# Mutating a nanobody against a nucleotidyl transferase domain

The target is a polymerase nucleotidyl transferase domain-containing protein from Candidatus Marsarchaeota.

Target sequence: MEPLRTLKTLKAWRSLVDTIKTELKEHFEEMYVYGSVLTGRLTGSSDIDVILVCTNCNVTQAKIMAYQIIEKKIGYENSLLFDITVIKYENKHKPPYLWLLKGAQRIF

Starting nanobody, numbered sequentially along the chain: DVQLVESGGGLVQAGGSLRLSCAASGFTSSTGIMYWGRQAPGKGREWVSGIDLNFGSTYYADSVKGRFTISRDNAKNTLYLQMNNLKPEDTALYYCARLVLDRRHREYWGQGTQVTVSS

Predicted starting complex, target first:
């Protein structure tokens, strides 16, 4: 993906998130976006940082499933822009994730 | 290759001040949280203070709010904790930690630096 095309796609990150969020909502309790897409200080190496919250899941398997959903919904090239973290519900209420999520935008 | 190294601990009388440093190296990401935790002998670990590397927001445990100040020098990749008006209950091993947001999502920990506050 060309650097100018990558930057244009990153600026449209909300559209990509809107496309994937409906199916992700079927598997995760909460979804947040974090990082440079929120500040607008984007480069060609920037990512769309996503935090997904689950209860009683295997976080490694849940992360794999999330990437599979994203790739299915927006294609392989666009899926490479996403950096997925899965955390369990209890970890959202204590540092460091408690603090991290205060700077995040909640999607659902 | 990733390393967090704390320094600046020592023995100080109650009411005194110390400044802790945490030199970070080997990190490729500029996002996430850096923070200080502490553990007193025979007690559980507690979170002391954190800073969001993306937004610069700072956080403090109630027990240190108003006395401790977290900061960082981006050019030197170093985290600081300025500790004022120290109390005997601040005696602990202070450690630096970092939550890195990348595809691996790892927490990294330093070895710690001892702070001892005498009455």
């Amino acid at each position: 993906m060309e650097p100018l095309r990558t930057l244009k796609t990153l600026k449209a990150w909300r559209s990509l998130v809107d496309t994937i969020k409906t199916e992700l909502k079927e598997h995760f309790e909460e979804m947040y976006v974090y990082g440079s897409v929120l500040t607008g200080r984007l480069t060609g190496s920037s990512d769309i940082d996503v935090i997904l919250v689950c209860t009683n899941c295997n976080v490694t398997q849940a992360k794999i499933m999330a990437y599979q959903i994203i790739e299915k919904k927006i294609g392989y090239e666009n899926s490479l822009l996403f950096d997925i973290t899965v955390i369990k519900y209890e970890n959202k209420h204590k540092p460091p994730y408690l603090w991290l999520l205060k700077g995040a935008q909640r999607i659902f | 290759d990733v390393q967090l190294v704390e320094s600046g601990g020592g023995l100080v009388q109650a009411g005194g001040s110390l400044r802790l440093s945490c030199a970070a190296s080997g990190f490729t990401s500029s996002t996430g949280i850096m923070y200080w935790g502490r553990q007193a002998p025979g007690k559980g670990r507690e979170w002391v203070s954190g800073i969001d590397l993306n937004f610069g927001s700072t956080y403090y445990a109630d027990s240190v709010k108003g006395r401790f100040t977290i900061s960082r020098d981006n050019a030197k990749n170093t985290l600081y904790l300025q500790m004022n008006n120290l109390k005997p209950e601040d005696t602990a091993l202070y450690y630096c930690a970092r939550l890195v947001l990348d595809r691996r999502h790892r927490e990294y920990w330093g070895q710690g630096t001892q702070v001892t506050v005498s009455s």

All structures and outcomes here are computed predictions, with no measurement of binding behind them.

## N54→S and L99→Y

What happens with a smaller polar residue in the binder's CDR2 and an aromatic one in CDR3?

Prediction: The variant scores below the starting design, our reference. Originally, N54 hydrogen-bonds to target G35 and R41, while L99 rests against target P96 and Y97. The variant cannot be placed reliably, so contacts do not reveal which mutation is responsible.

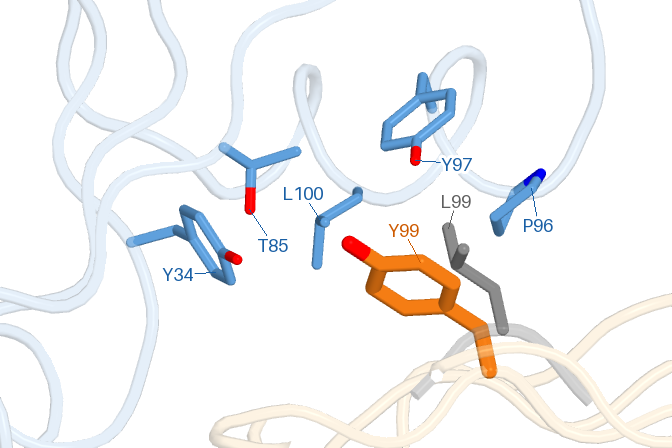
L99→Y, old side chain gray and new orange, with target P96, Y97 and L100 in blue. These views use one predicted model apiece and draw its polar contacts as dashes; the text counts only contacts that most of the models share.

## G32→R and L101→Y

Is there room for two larger side chains?

Prediction: The pair is predicted to diminish binding sharply. Binder L101 lies against target Y34 and L100, which G32 just grazes. Enlarging both may crowd one patch, though the new binding geometry is uncertain.

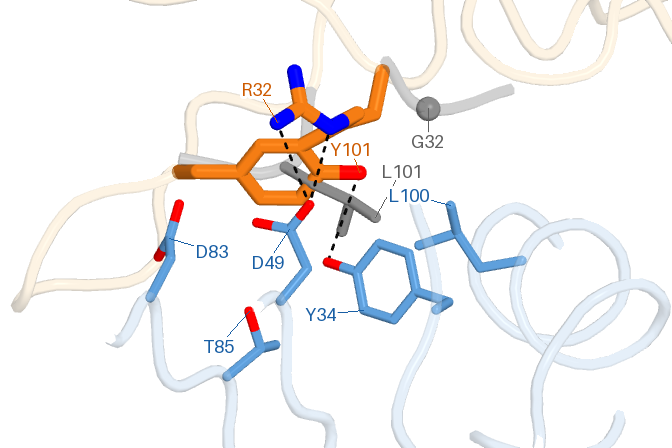
G32→R and L101→Y with target Y34, D49 and L100.

## G32→L

What about changing only the glycine, to leucine?

Prediction: This is a far poorer predicted binder, with no dependable placement. Glycine's small size or backbone freedom probably matters beside target Y34 and L100.

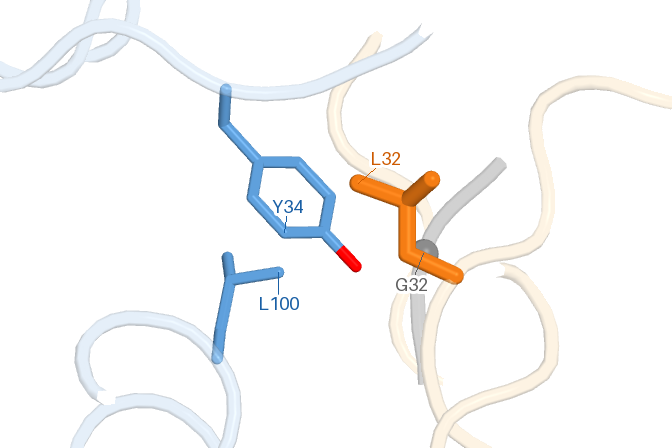
G32→L beside target Y34 and L100.

## N54→V and H105→Q

How do valine in CDR2 and glutamine in CDR3 fare?

Prediction: The modelled interface improves, and this variant becomes the reference. V54 trades asparagine's hydrogen bonds for packing against target Y34 and G35. Where histidine bonds to target T85 and the I84 backbone, Q105 touches T85 and bonds to K63, Y97 and the V86 backbone. Its flexible amide, both donor and acceptor, seems suited to this polar patch. Binder G32 also gains a backbone hydrogen bond to target Y34. Neither mutation can be credited separately.

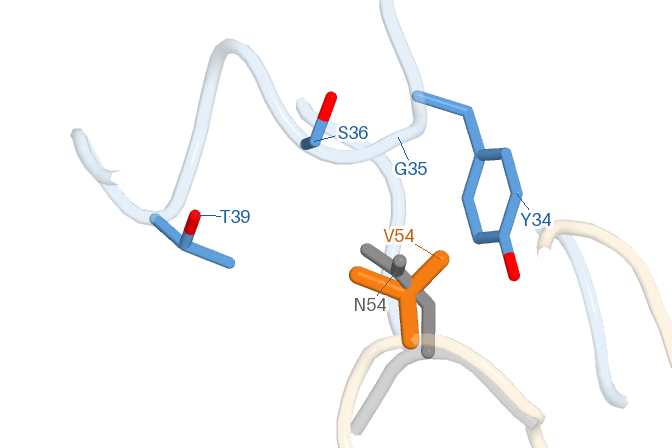
N54→V with target Y34 and G35.

## I33→F and R103→E

What follows from adding a ring in CDR1 and reversing a charge in CDR3?

Prediction: The variant scores far below the reference and has no reliable placement. Binder I33 normally nestles against target P96, W99 and L100, while R103 hydrogen-bonds to target K63, Y67 and F82. The ring may be too bulky, and glutamate may repel target D83.

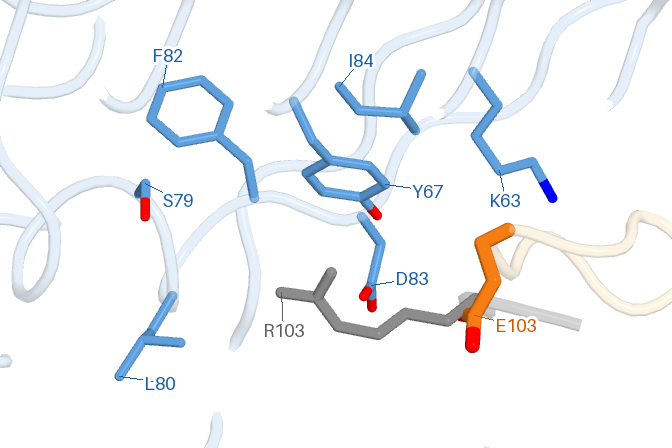
R103→E, overlaid on the reference's pose, with target K63, Y67, F82 and D83.

## V54→Y and L101→K

Can tyrosine and lysine replace two aliphatic residues?

Prediction: The modelled interface deteriorates severely. Both original residues touch target Y34, and L101 also meets target L100. Burying a charge there could be costly, as could tyrosine's bulk, but the structure is too uncertain to tell.

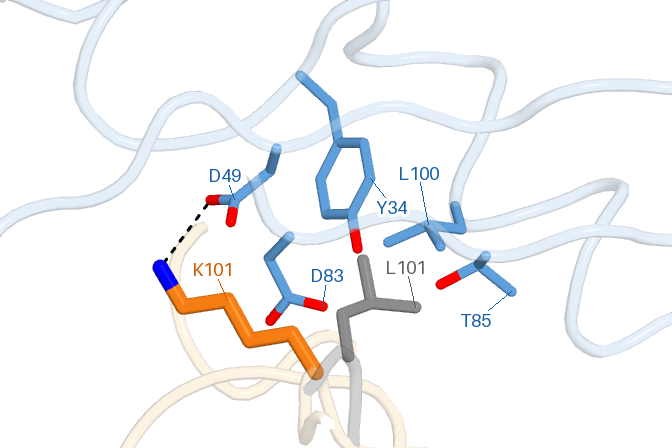
L101→K with target Y34, D49, D83 and L100.

## I33→T and D102→Y

Suppose binder position 33 turns polar and 102 aromatic?

Prediction: Expected binding diminishes greatly, and the placement is unresolved. Threonine offers less nonpolar surface to target P96, W99 and L100. Binder D102 only brushes target D83 and I84, but tyrosine might not fit there.

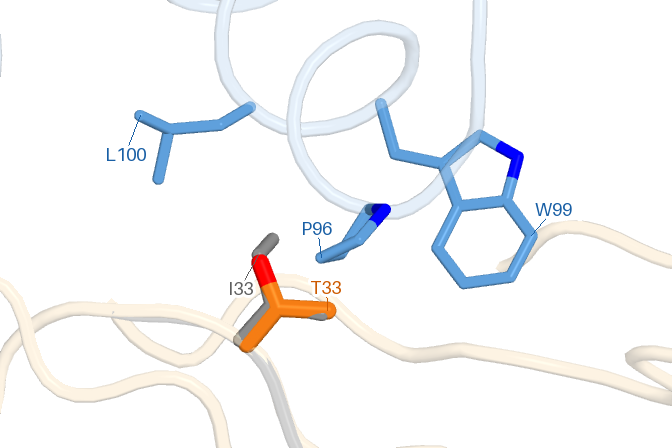
I33→T facing target P96, W99 and L100.

## F55→R and Y59→F

What if one CDR2 ring becomes arginine and another loses its hydroxyl?

Prediction: The result is a poorer predicted binder. F55 spans target Y34, L38, T39 and G103, whereas arginine retains only G103. F59 keeps target W99 but loses K102. The lost ring at 55 is a plausible cause, though not an isolated one.

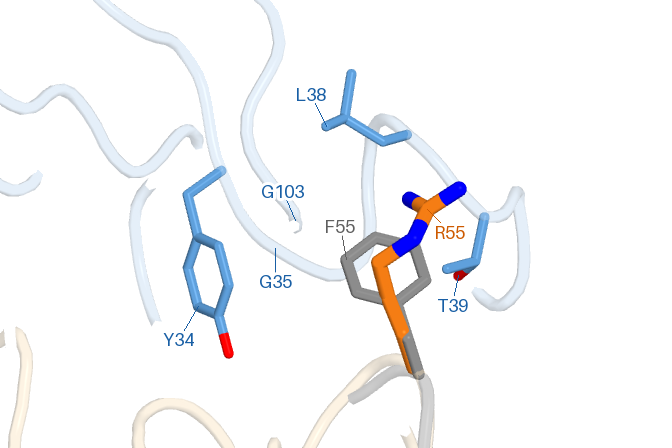
F55→R with target Y34, L38, T39 and G103.

## G32→L with V54 and Q105 present

Does this leucine behave differently in the current reference?

Prediction: It again scores below its reference, though less drastically. L32 contacts target Y34 and L100 but gives up the backbone hydrogen bond to Y34. Binder D52 loses its packing with target Y34, and binder Y59 with target K102. A new contact between binder E107 and target P96 apparently cannot compensate.

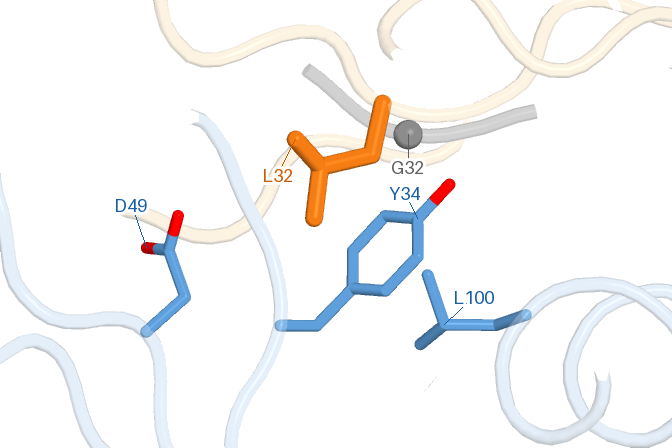
G32→L with target Y34, D49 and L100.

## I33→Y and Y59→W

How do larger aromatics do around target W99?

Prediction: They are predicted to diminish binding greatly. Binder I33 and Y59 both already touch that tryptophan, so extra bulk may crowd it. No trustworthy arrangement emerges to confirm this.

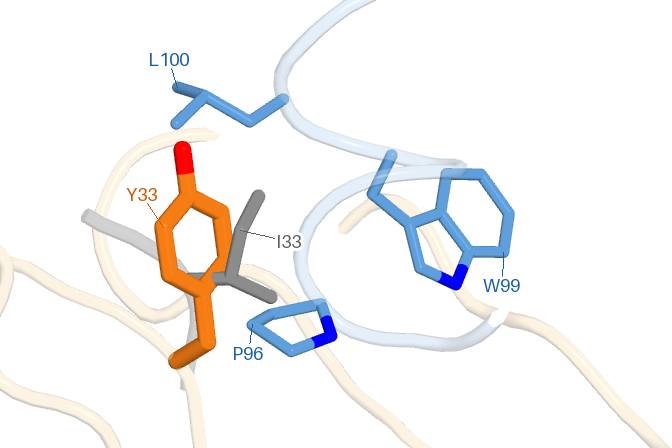
I33→Y beside target P96, W99 and L100.

## Y59→V and L99→V

And if two side chains shrink instead?

Prediction: The variant falls far below the reference, its placement uncertain. Valine may be too short to reach target W99 and K102 from binder position 59, or target P96 and Y97 from binder position 99.

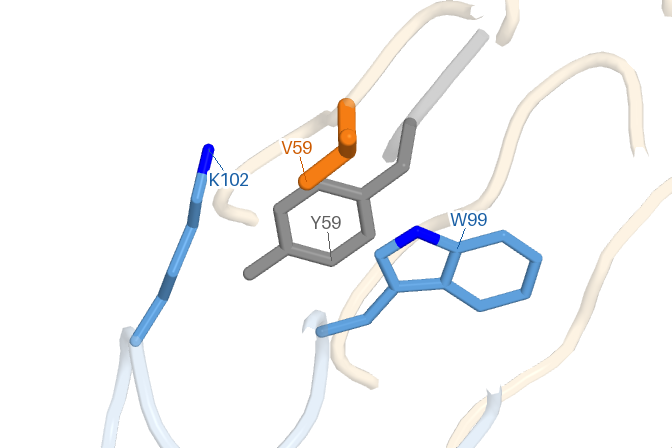
Y59→V with target W99 and K102.

## L99→F

What does a nonpolar ring do at binder position 99?

Prediction: The modelled interface deteriorates. F99 keeps target P96 and Y97 and adds L100, yet binder I33 and Y35 both lose P96. Binder G32 loses its hydrogen bond, and binder R106 approaches the like-charged target K63. The local gain seems to unsettle the surrounding fit.

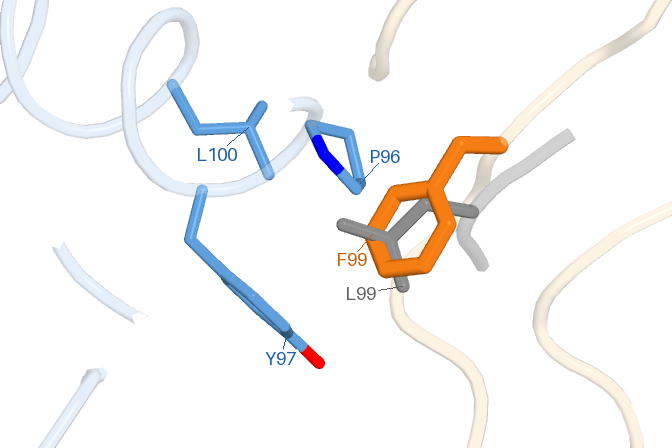
L99→F with target P96, Y97 and L100.

## D52→T and L101→I

How does the site respond to branching nearer the backbone?

Prediction: This variant scores below the reference. T52 touches target L100 but lacks aspartate's hydrogen bond to target Y34, and binder G32 loses its bond there too. I101 keeps leucine's partners and adds target T85, while binder I33 and Y35 lose target L100 and W99, respectively. Either mutation could be shifting CDR1.

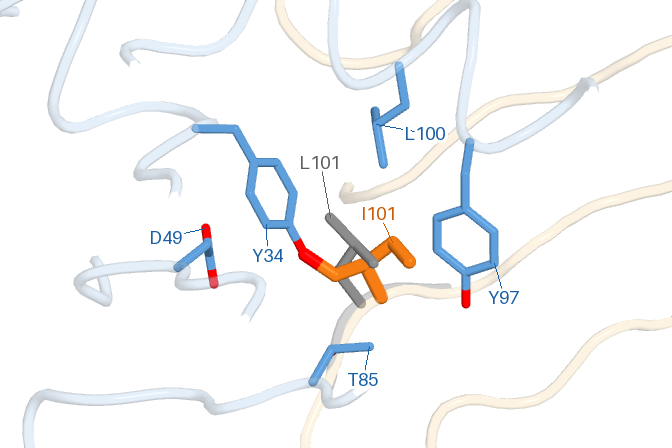
L101→I with target Y34, T85 and L100.

## Y35→V

Does binder position 35 need its ring?

Prediction: Computed binding is essentially unchanged, and the reference keeps tyrosine. Valine holds target W99 but loses P96. Binder I33 also loses P96, and binder V54 and F55 lose target Y34. The contacts do not explain why this costs so little.

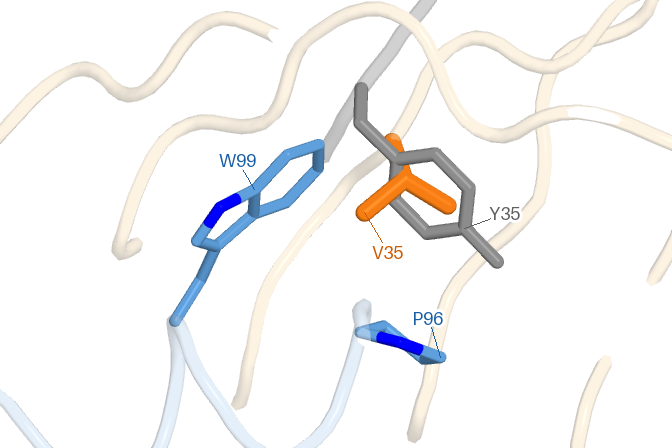
Y35→V beside target P96 and W99.

## T31→K and L101→S

What comes of lysine in CDR1 and serine in CDR3?

Prediction: Together they make a much poorer predicted binder, with no settled placement. T31 only skims target Y34 and D49. Serine would probably forfeit leucine's hydrophobic contact with target Y34 and L100, though lysine may contribute to the decline.

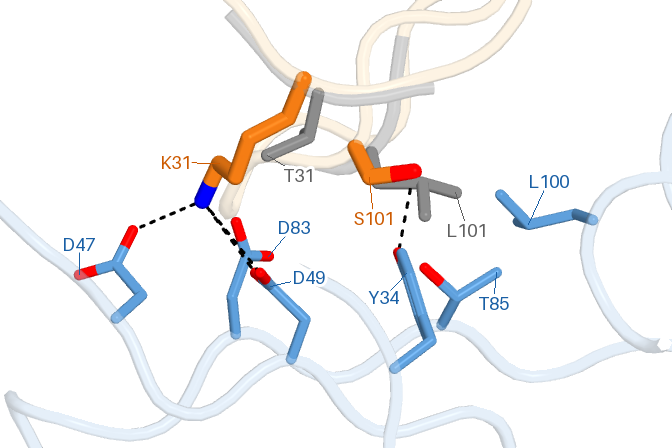
T31→K and L101→S with target Y34, D49 and L100.

## V54→R and Y59→L

Can CDR2 take arginine and leucine together?

Prediction: The modelled interface deteriorates markedly. Arginine may not fit where valine meets target Y34 and G35, and leucine removes the ring beside target W99 and K102. The uncertain structure leaves both explanations open.

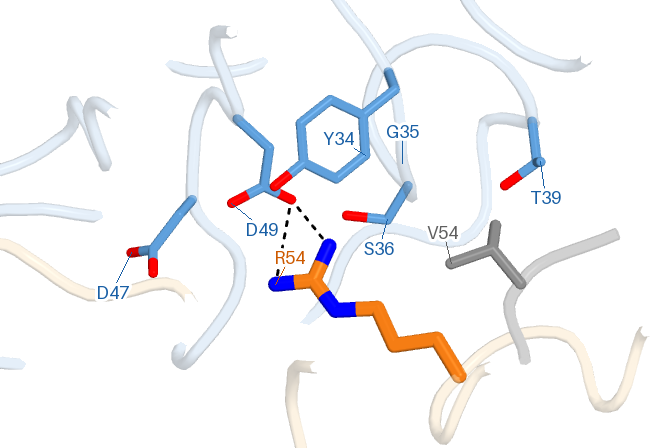
V54→R with target Y34, G35, D47 and D49.

## T31→N and Y59→F

What if F59 is paired with an amide at binder position 31?

Prediction: The pair is predicted to boost binding, and both mutations join the reference. N31 hydrogen-bonds to target D49, which threonine scarcely reaches. F59 here retains target W99 and K102, suggesting that the hydroxyl is dispensable. The new bond may help, but neither mutation is tested alone.

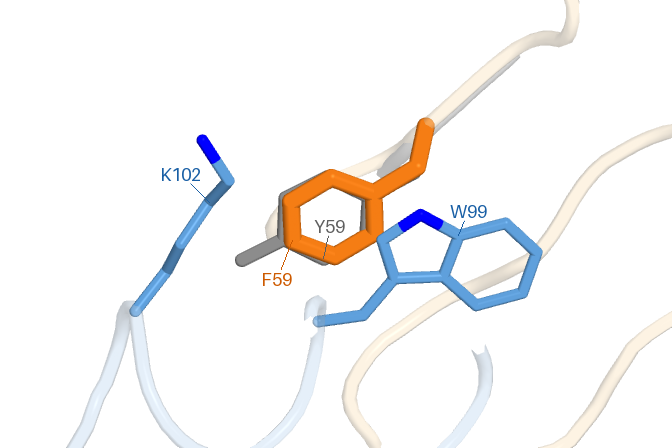
Y59→F with target W99 and K102.

## I33→F

How does phenylalanine at 33 fare on its own?

Prediction: It scores far below the reference and cannot be positioned with confidence. Because it is still hydrophobic, size or shape is the likely problem against target P96, W99 and L100.

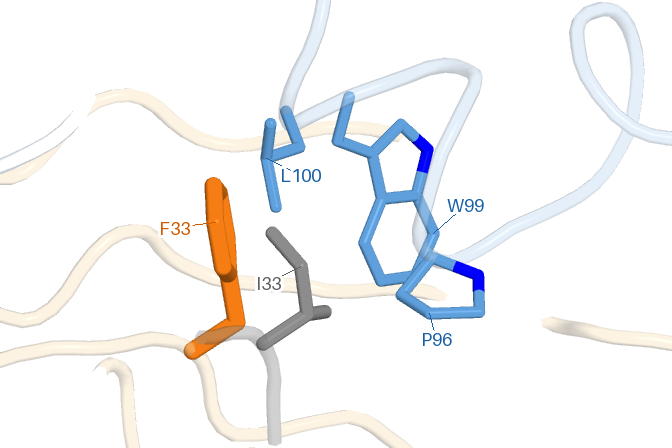
I33→F facing target P96, W99 and L100.

## D102→G

What does removing this CDR3 side chain do?

Prediction: The variant is a better predicted binder and becomes the reference. Aspartate makes only glancing contact with target D83, I84 and T85, whereas glycine's backbone hydrogen-bonds to target K63 and T85. The backbone of binder R103 switches from target K63 to D83, and binder W47 gains a bond to the target P95 backbone. Added flexibility, or less repulsion from D83, may let the loop settle closer.

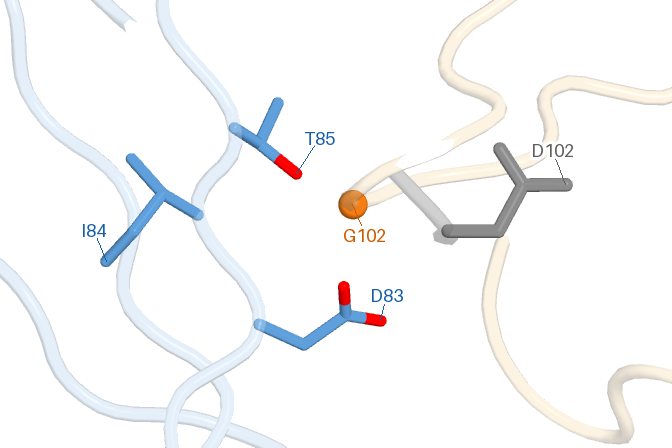
D102→G beside target D83, I84 and T85.

## What this target wants from a binder

The best design carries T31→N, N54→V, Y59→F, D102→G and H105→Q, and scores far above the start, with a confidently modelled interface.

Final sequence: DVQLVESGGGLVQAGGSLRLSCAASGFTSSNGIMYWGRQAPGKGREWVSGIDLVFGSTFYADSVKGRFTISRDNAKNTLYLQMNNLKPEDTALYYCARLVLGRRQREYWGQGTQVTVSS

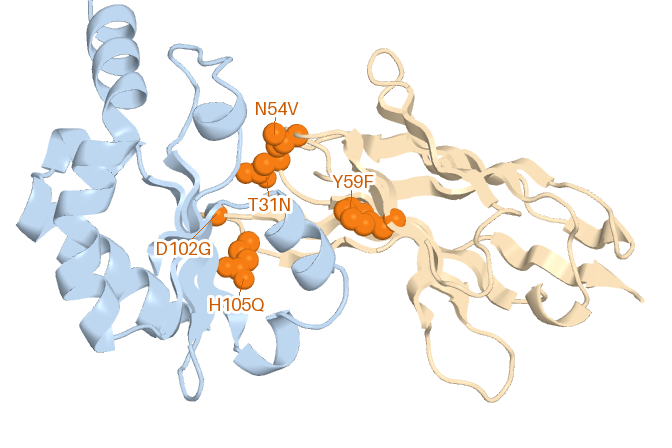
The final complex, target pale blue and binder pale orange, with mutated side chains as orange spheres.

The predictions favor a closely fitted hydrophobic center: binder I33 against target P96, W99 and L100, binder L99 against target P96 and Y97, and binder L101 against target Y34 and L100. Around it, binder aromatics W47, F55 and F59 meet target P95, L38 and W99, respectively. Binder position 35 accepts tyrosine or valine.

Near target Y34 and G35, the models favor glycine at binder position 32, alongside N31 and a compact V54, both supported only by paired mutations. In the final model, N31 lies against Y34 without its bond to target D49. The target's polar patch around K63, D83 and T85 suits hydrogen-bonding partners: the binder's G102 backbone, the Q105 amide, and R103, which forms a salt bridge with D83.

The predictions argue most directly against leucine at binder position 32 and phenylalanine at 33 or 99. Paired mutations also caution against polar residues at 33 or 101, losing the rings at 55 or 59, and reversing the charge at 103.